# Designing a nanobody against HypC

A phenylalanine on a loop of HypC, a hydrogenase maturation factor from Pseudomonadota, offers its ring to all three binding loops (CDRs) of our starting nanobody. Every structure and binding outcome here is a computed prediction, and none is measured in an assay.

Target sequence: MCLAVPGRILSLTGDDPLRRVGRVDFGGVVKEINLAFTPQARVGDHVLAHVGFAISVIDPAEARAILRQLQDLDGARHTP

Starting nanobody: EVQLVESGGGLVQAGGSLRLSCVASGITLENLPLAWYRQPPGNERDWVATILDEFTNYADSVKGRFTVSRDNAKNTLYLQMNSLEPEDTATYYCWDYYHDIWGQGTLVTVSS

Predicted complex (target, then binder):
Amino acid sequence: MCLAVPGRILSLTGDDPLRRVGRVDFGGVVKEINLAFTPQARVGDHVLAHVGFAISVIDPAEARAILRQLQDLDGARHTP
Amino acid sequence: EVQLVESGGGLVQAGGSLRLSCVASGITLENLPLAWYRQPPGNERDWVATILDEFTNYADSVKGRFTVSRDNAKNTLYLQMNSLEPEDTATYYCWDYYHDIWGQGTLVTVSS
């Protein structure tokens, strides 16, 4: 089972599609994410990120739904 | 020594199907970020599909027709190509992003 975390692309760098990276905002935490596997992604798009790679481009409603699922999982694991 | 070897290419009529294989040696493909690319004659190499763990992504031009998969027991990456069109004619390459290794390519020719 693998987790993929939604974030929003703030900026892109790299002329080579095989080496393209983006600064992605994960709820206030900005990280550099490899975008080589989502060459269609543009600034402002939401992506799912897994192990430092964007693996798909998603719409905002889908991003919110995934965040809710992640919050539910975190709540279930936090049981005293 | 790490190698990727593609096979399964050939001549097929439009509407037909082919399955490409990319067999790895010297590395284990499990958990690697892997991709299929293609280079049409006289053109630049274009992205086709990616697989990382259980997640897959496809270029719009092949979505719904092509399926990427991995068989970890055989250390092999696959590309199932259905409903082939002449525009799919290209040399197809598998790519291991992490080690930056490409296969030699396998030619797919789709006739009308």
């Amino acid at each position: 089972m693998c987790l993929a975390v939604p974030g929003r692309i703030l900026s892109l760098t790299g002329d080579d599609p095989l080496r393209r990276v983006g600064r992605v905002d994960f709820g206030g935490v900005v990280k550099e994410i490899n975008l080589a596997f989502t060459p269609q992604a543009r600034v402002g798009d939401h992506v799912l990120a897994h192990v430092g790679f964007a693996i798909s481009v998603i719409d905002p409603a889908e991003a919110r739904a995934i965040l809710r699922q992640l919050q539910d999982l975190d709540g279930a694991r936090h049981t005293p | 020594e790490v190698q990727l070897v593609e096979s399964g290419g050939g001549l097929v009529q439009a509407g037909g199907s082919l399955r490409l294989s990319c067999v790895a040696s010297g590395i284990t493909l499990e958990n690697l970020p892997l991709a299929w690319y293609r280079q049409p004659p006289g053109n630049e190499r274009d992205w086709v599909a990616t697989i990382l763990d259980e997640f897959t992504n496809y270029a719009d031009s092949v979505k719904g027709r092509f399926t990427v998969s991995r068989d970890n027991a055989k250390n092999t990456l696959y590309l199932q190509m259905n409903s082939l069109e002449p525009e799919d004619t290209a040399t197809y390459y598998c790519w291991d992003y992490y080690h930056d290794i490409w296969g030699q390519g396998t030619l797919v020719t789709v006739s009308s």

Numbering runs sequentially along each chain and follows no antibody scheme. That phenylalanine is target F37, and the site also takes in the target's strand residues H50, F53 and I55 and loop residues such as C2, L18 and R19. Residues belong to the nanobody unless assigned to the target, HypC. Each candidate is built from and compared with the working design, the best so far.

1. What happens with P33W + F55S, which adds a ring to CDR1 and removes one from CDR2? Prediction: the candidate underperforms badly in silico. P33 rests against target F37 and F53, while F55 covers target C2, A4, H50 and I55. The mutant cannot be placed reliably on HypC. Crowding at 33 or lost nonpolar surface at 55 could be responsible, and the starting design stays.

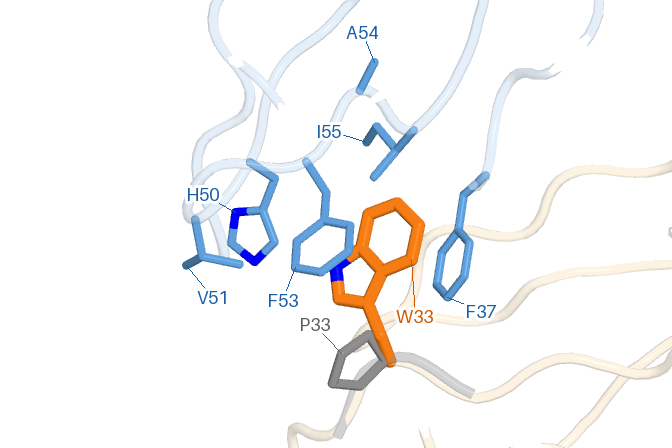
P33W overlaid on the earlier pose near target F37 and F53, with the old side chain gray, the new one orange and target residues blue. In every panel, a dashed line is a polar contact in that particular model; the text counts only contacts that most of the models share.

2. How does T50M, on its own in CDR2, fare? Prediction: computed binding is improved. Threonine touches target F37, whereas methionine reaches both F37 and target I55. Its longer, flexible, nonpolar chain probably fills the space between them better. Framework W47 also gains contact with target F37, and E54 forms a hydrogen bond to the backbone of target C2. T50M enters the working design.

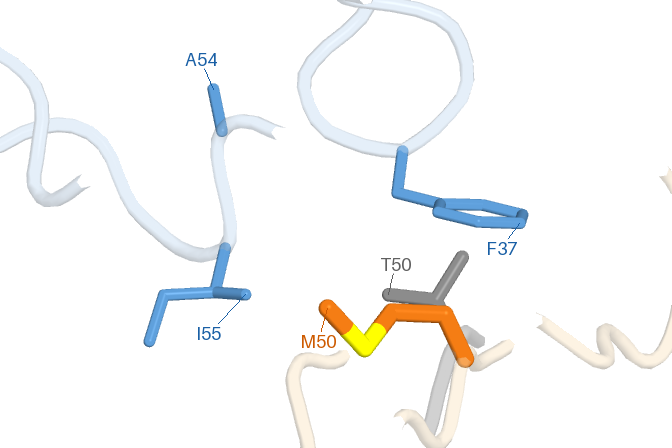
T50M beside target F37, A54 and I55.

3. Can a neutral amide stand in for an acid in CDR2, as in D53Q? Prediction: this candidate is expected to bind far worse. Both side chains donate or accept a hydrogen bond at target H50, and the only loss is the bond from E54 to the backbone of target C2. The contacts hardly explain so large a drop, though aspartate's charge or shorter reach may matter. D53 stays.

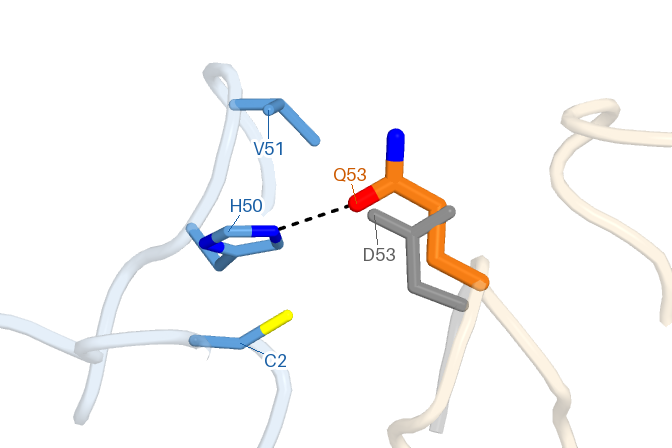
D53Q with target C2, H50 and V51.

4. What if two acids become aromatics, with E54F + D100Y? Prediction: modelled binding is reduced. F54 leans on target C2 in place of hydrogen bonding to its backbone. In CDR3, Y100 lies against target R19, where D100 makes a salt bridge. A35 and W95 also lose touch with target F37. The rings seem a poor exchange for those polar bonds, and neither is kept.

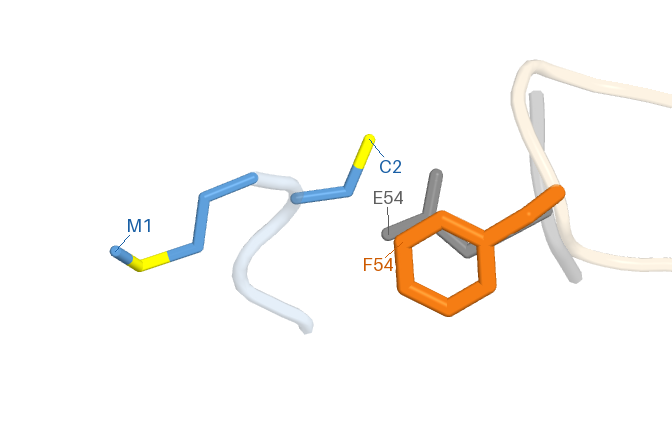
E54F next to target M1 and C2.

5. Where does L34R + F55M take us? Prediction: the pair is very harmful in silico. L34 in CDR1 only grazes target F37, while F55 sits firmly on the patch around target H50 and I55. No dependable complex emerges for the mutant. Methionine may be unable to replace a flat ring, or arginine may disturb CDR1, and we cannot separate the two. The working design stands.

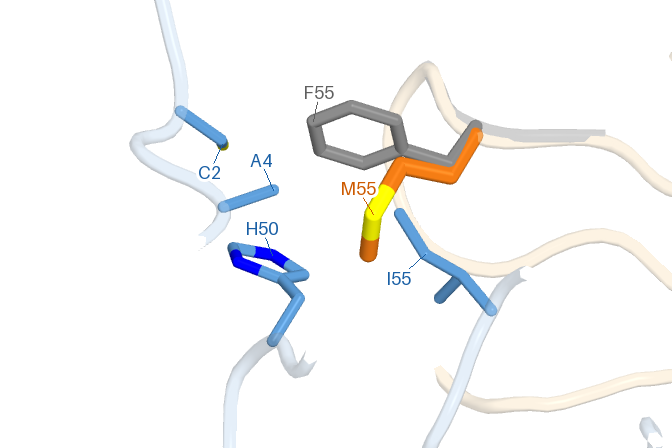
F55M superimposed on the earlier pose, among target C2, A4, H50 and I55.

6. What comes of M50T + D53E, restoring threonine while lengthening the acid? Prediction: computed binding is greatly reduced. T50 touches target F37 and hydrogen bonds to its backbone, but gives up target I55. E53 keeps the bond to target H50. Meanwhile A35 and W47 lose target F37, and L52 loses target H50. Undoing T50M probably costs something, and the longer acid may shift the loop. Both mutations are dropped.

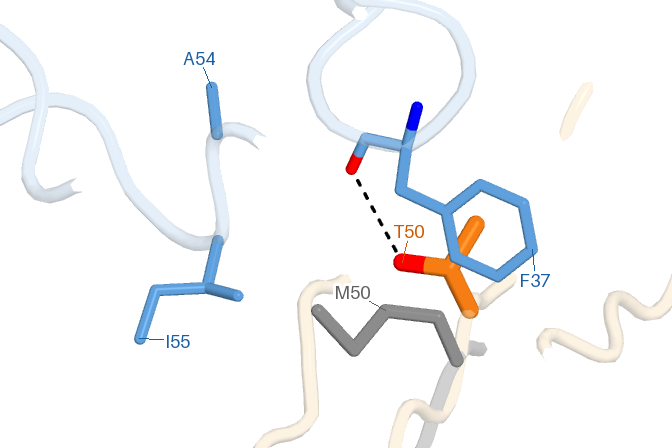
M50T alongside target F37, A54 and I55.

7. How does the interface respond to F55Q + D100R? Prediction: the candidate is modelled to bind much worse, and it is set aside. Its position on HypC is uncertain, so we must reason from the old contacts. Glutamine brings a polar amide to where F55 meets target A4 and I55. Arginine puts a positive charge where D100 pairs with the positive target R19. Either mismatch could contribute.

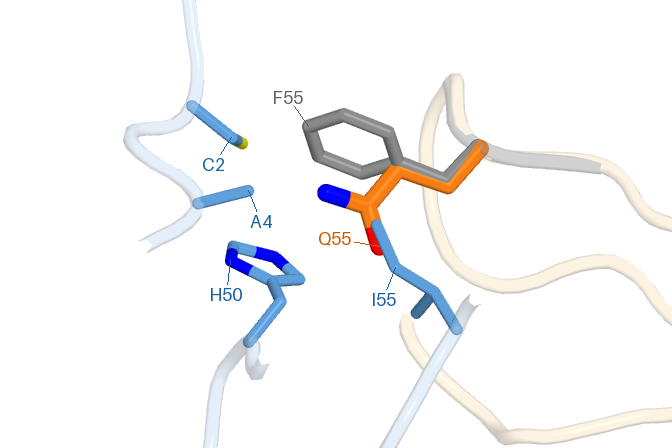
F55Q laid onto the earlier pose, facing target C2, A4, H50 and I55.

8. What do two larger side chains, A35E + M50W, do? Prediction: they are expected to be very harmful. Small A35 in CDR1 nestles against target F37, and M50 spans that ring and target I55. The mutant yields no trustworthy arrangement. A charge beside a nonpolar ring and a rigid indole in place of a pliable chain are both plausible causes. A35 and M50 remain.

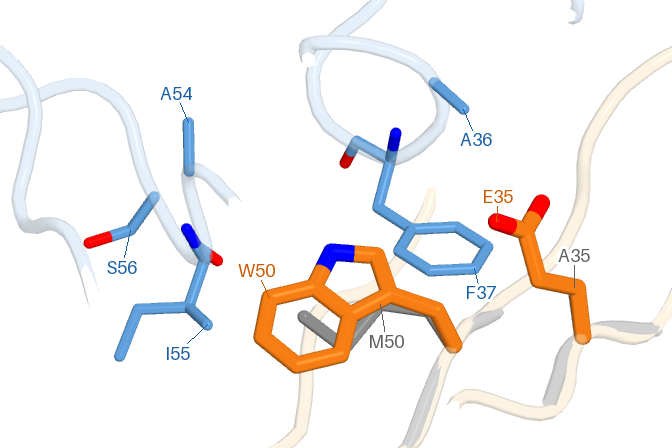
A35E + M50W overlaid on the earlier pose, near target A36, F37 and I55.

9. And E54M + F55V, which leaves two nonpolar neighbours in CDR2? Prediction: it underperforms by a wide margin in silico. The working design has E54 bonded to the backbone of target C2 and F55 spread over the adjoining patch, but the mutant's contacts cannot be read with confidence. Valine may be too short to cover that surface, although the change at 54 could share the blame. Neither is adopted.

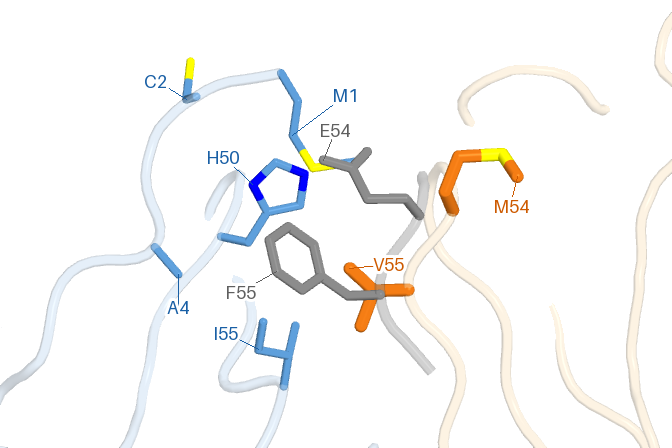
E54M + F55V with target C2, A4, H50 and I55.

10. What follows when threonine returns and CDR3 sheds a hydroxyl, in M50T + Y97F? Prediction: modelled binding is reduced. F97 still contacts target N34, A36, F37 and F53, but lacks tyrosine's hydrogen bond to target N34 and its contact with target R19. T50 again trades target I55 for a backbone bond at target F37. W47 loses that ring, and E54 and N57 lose their bonds to the target backbone. Given candidate 2, removing methionine may be explanation enough. The working design is retained.

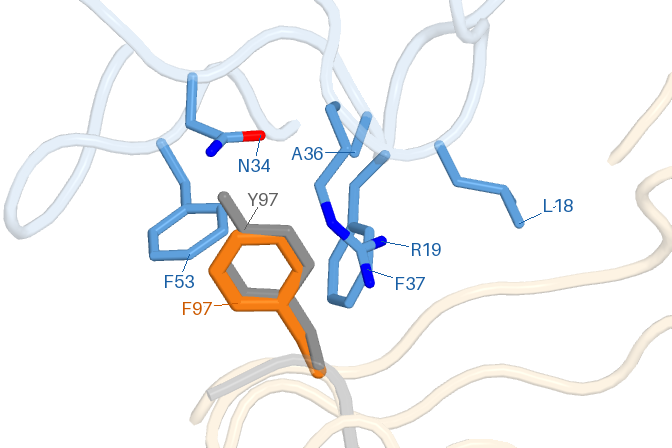
Y97F among target R19, N34, A36, F37 and F53.

11. How about P33L + Y97E? Prediction: binding is computed to be far worse. P33 and Y97 both lie against target F37 and F53, so these mutations approach the same aromatic pair from different loops. No reliable placement results. Leucine may fit poorly where compact proline sits, and glutamate's charge may be costly beside the rings. This candidate goes no further.

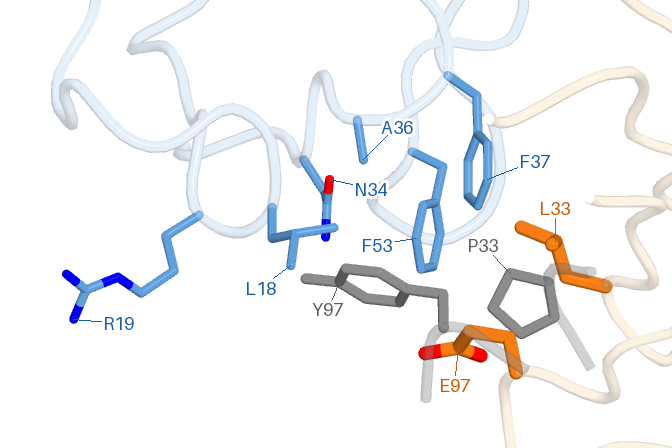
P33L + Y97E near target N34, F37 and F53.

12. What if CDR2 gains a tyrosine and CDR3 loses one, with L52Y + Y97A? Prediction: the candidate outperforms the working design in silico. Y52 keeps leucine's contacts with target H50, V51 and F53 and adds a hydrogen bond to the backbone of target V51, while D53 settles against target H50. A97 gives up target R19, N34 and A36 yet still touches target F37 and F53, so the bond to N34 appears dispensable. The new backbone bond may drive the gain, but neither mutation is tested alone. Both carry forward.

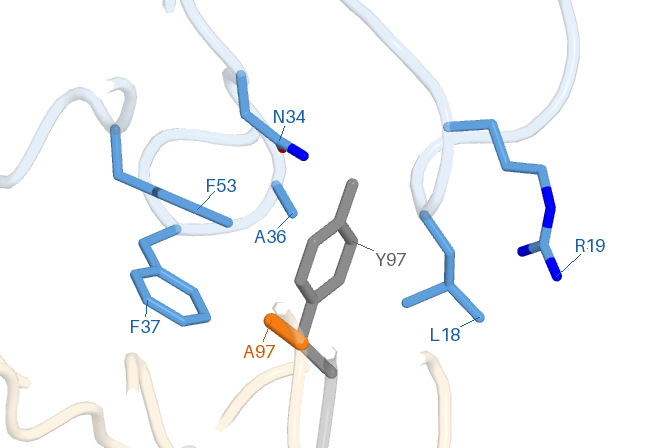
Y97A with target R19, N34, F37 and F53.

13. What is the effect of L34W + D100E, enlarging two residues without changing their charge? Prediction: the pair is modelled as harmful. Tryptophan at 34 merely brushes target F37, as leucine does. E100 loses the salt bridge to target R19 and finds no lasting partner. This suggests that the bridge needs suitable geometry as well as charge, though W34 may also act indirectly. Neither mutation is kept.

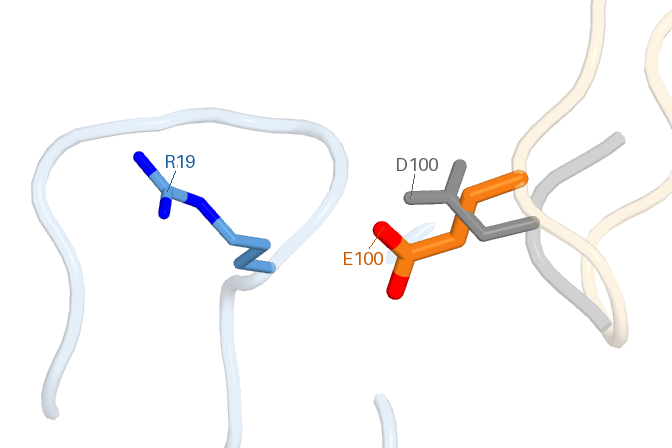
D100E and target R19.

14. Suppose one CDR2 residue shrinks and another grows: how does Y52S + F55W do? Prediction: computed binding is sharply reduced. S52 hydrogen bonds to target H50 but surrenders tyrosine's ring contacts and its bond to target V51. W55 retains target A4, H50 and I55 while exchanging target C2 for target L48, and E54 also comes away from C2. The bigger ring either fails to compensate or adds harm of its own. Y52 and F55 stay.

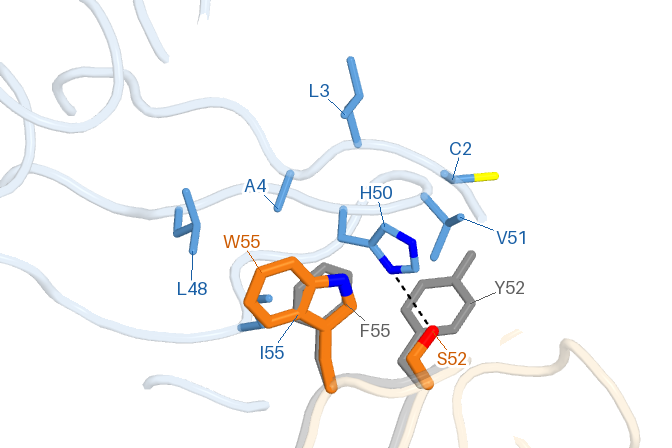
Y52S + F55W amid target C2, A4, L48, H50, V51 and I55.

15. Can the negative charge move along CDR2, through D53A + F55E? Prediction: the candidate is expected to bind much worse. D53 touches target C2 and hydrogen bonds to target H50, and F55 lies against both. The mutant has no well-defined position on HypC. Alanine's side chain cannot make that bond, and glutamate probably suits target A4 and I55 poorly. The working design carries on.

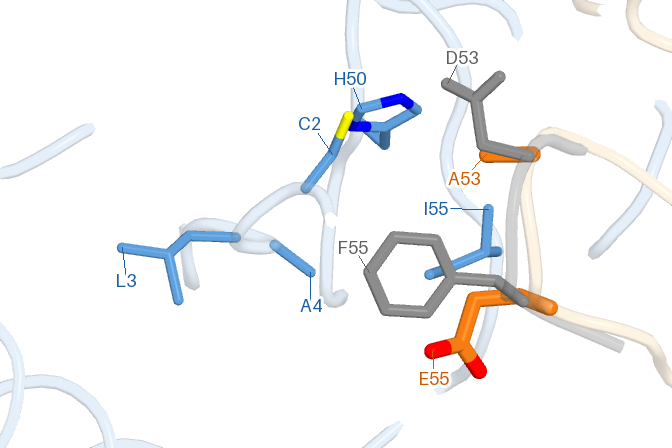
D53A + F55E beside target C2, A4, H50 and I55.

16. What does added nonpolar bulk do, in P33L + M50W? Prediction: it underperforms severely in silico and is discarded. P33 and M50 both border target F37, reaching target F53 and I55 respectively. The new complex is too uncertain to interpret. Candidates 8 and 11 pair each of these mutations with a new charge. Here there is none, which points toward a problem of shape in at least one.

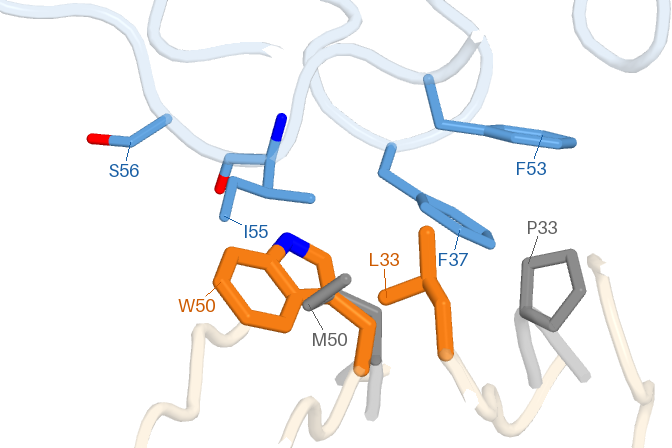
P33L + M50W around target F37, F53 and I55.

17. How do two smaller side chains in CDR3, W95Y + Y98L, compare? Prediction: the pair is computed to be helpful. W95 contacts target L18, A36 and F37, whereas Y95 only skims target R19. Y98 has no steady partner, and L98 just reaches target F53. These contacts alone do not explain the gain. However, framework R45 now meets target L18 and D100 lies more closely along target R19, so the smaller residues may let their surroundings settle. Both join the working design.

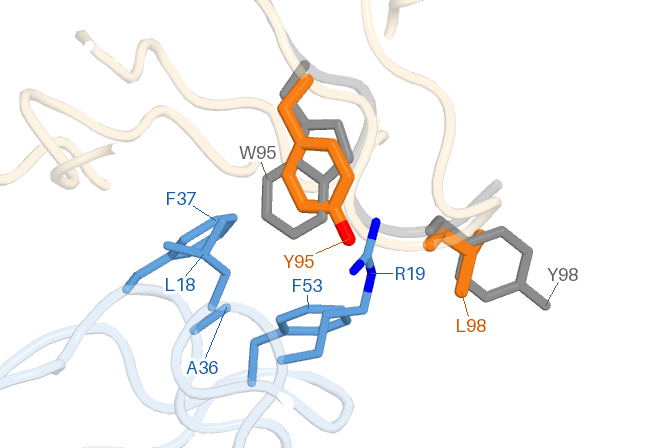
W95Y + Y98L with target L18, R19, F37 and F53.

18. What happens when leucine returns alongside a new serine, in Y52L + E54S? Prediction: modelled binding is reduced. L52 still contacts target H50, V51 and F53, but its side chain cannot bond to the target backbone. S54 loses glutamate's contact with target C2, as does D53. The result fits a useful role for the tyrosine hydroxyl, although loosening around target C2 could also account for it. Y52 and E54 remain.

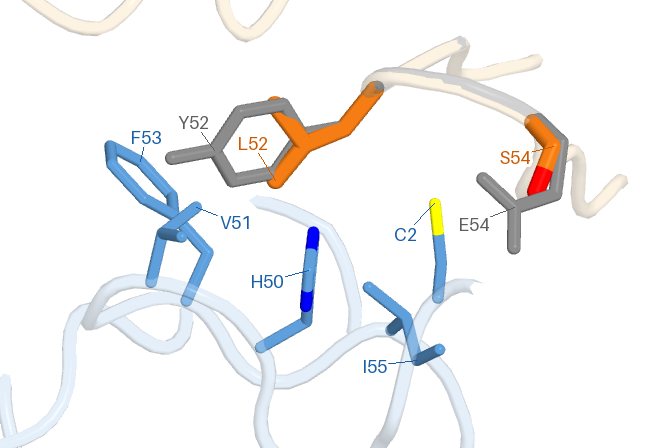
Y52L + E54S near target C2, H50, V51 and F53.

19. What if two aspartates lose their charge, with D53N + D100G? Prediction: the candidate is expected to bind worse. N53 preserves the hydrogen bond to target H50 but no longer sits snugly against that residue or target C2. Glycine has no side chain to offer target R19, so the salt bridge disappears, and R45 leaves target L18. Either mutation may contribute, and neither is taken up.

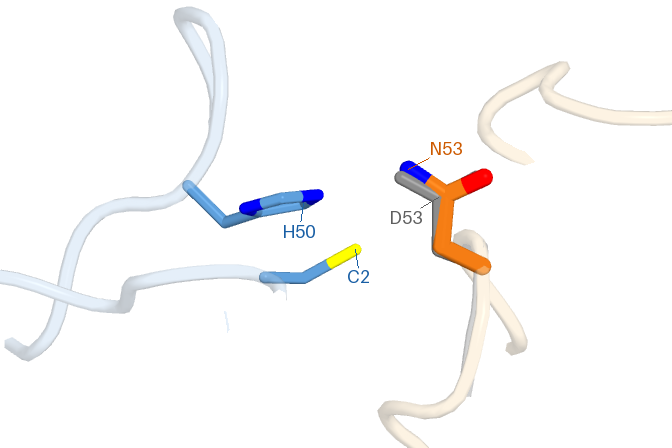
D53N beside target C2 and H50.

The best design overall is candidate 17, carrying T50M + L52Y + W95Y + Y97A + Y98L. It is predicted to bind far better than the starting nanobody, and its interface is modelled with confidence.

Final nanobody: EVQLVESGGGLVQAGGSLRLSCVASGITLENLPLAWYRQPPGNERDWVAMIYDEFTNYADSVKGRFTVSRDNAKNTLYLQMNSLEPEDTATYYCYDALHDIWGQGTLVTVSS

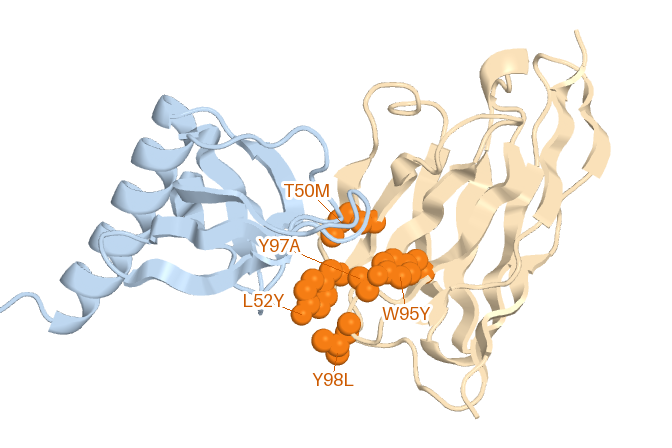
The whole final complex, with HypC pale blue, the nanobody pale orange and side chains that differ from the start as orange spheres.

So what does HypC want from a binder? Around target F37 and F53, the predictions favor compact nonpolar residues at 33, 35 and 97, with a flexible methionine at 50 reaching target I55. That methionine is the only gain traced to a single mutation. Around target H50 and C2, they favor a tyrosine at 52 that bonds to the target backbone, a short acid at 53 and a phenylalanine at 55. At target L18 and R19, they favor framework contacts from Y37, R45 and W102 and a salt bridge from aspartate at 100, together with the smaller pair Y95 and L98.

The predictions argue against extra bulk at 33, tryptophan at 50, acids beside target F37, and replacing D53, E54, F55 or D100. Apart from D53Q, those warnings all come from paired mutations, so they are firmer for the combinations than for any one residue.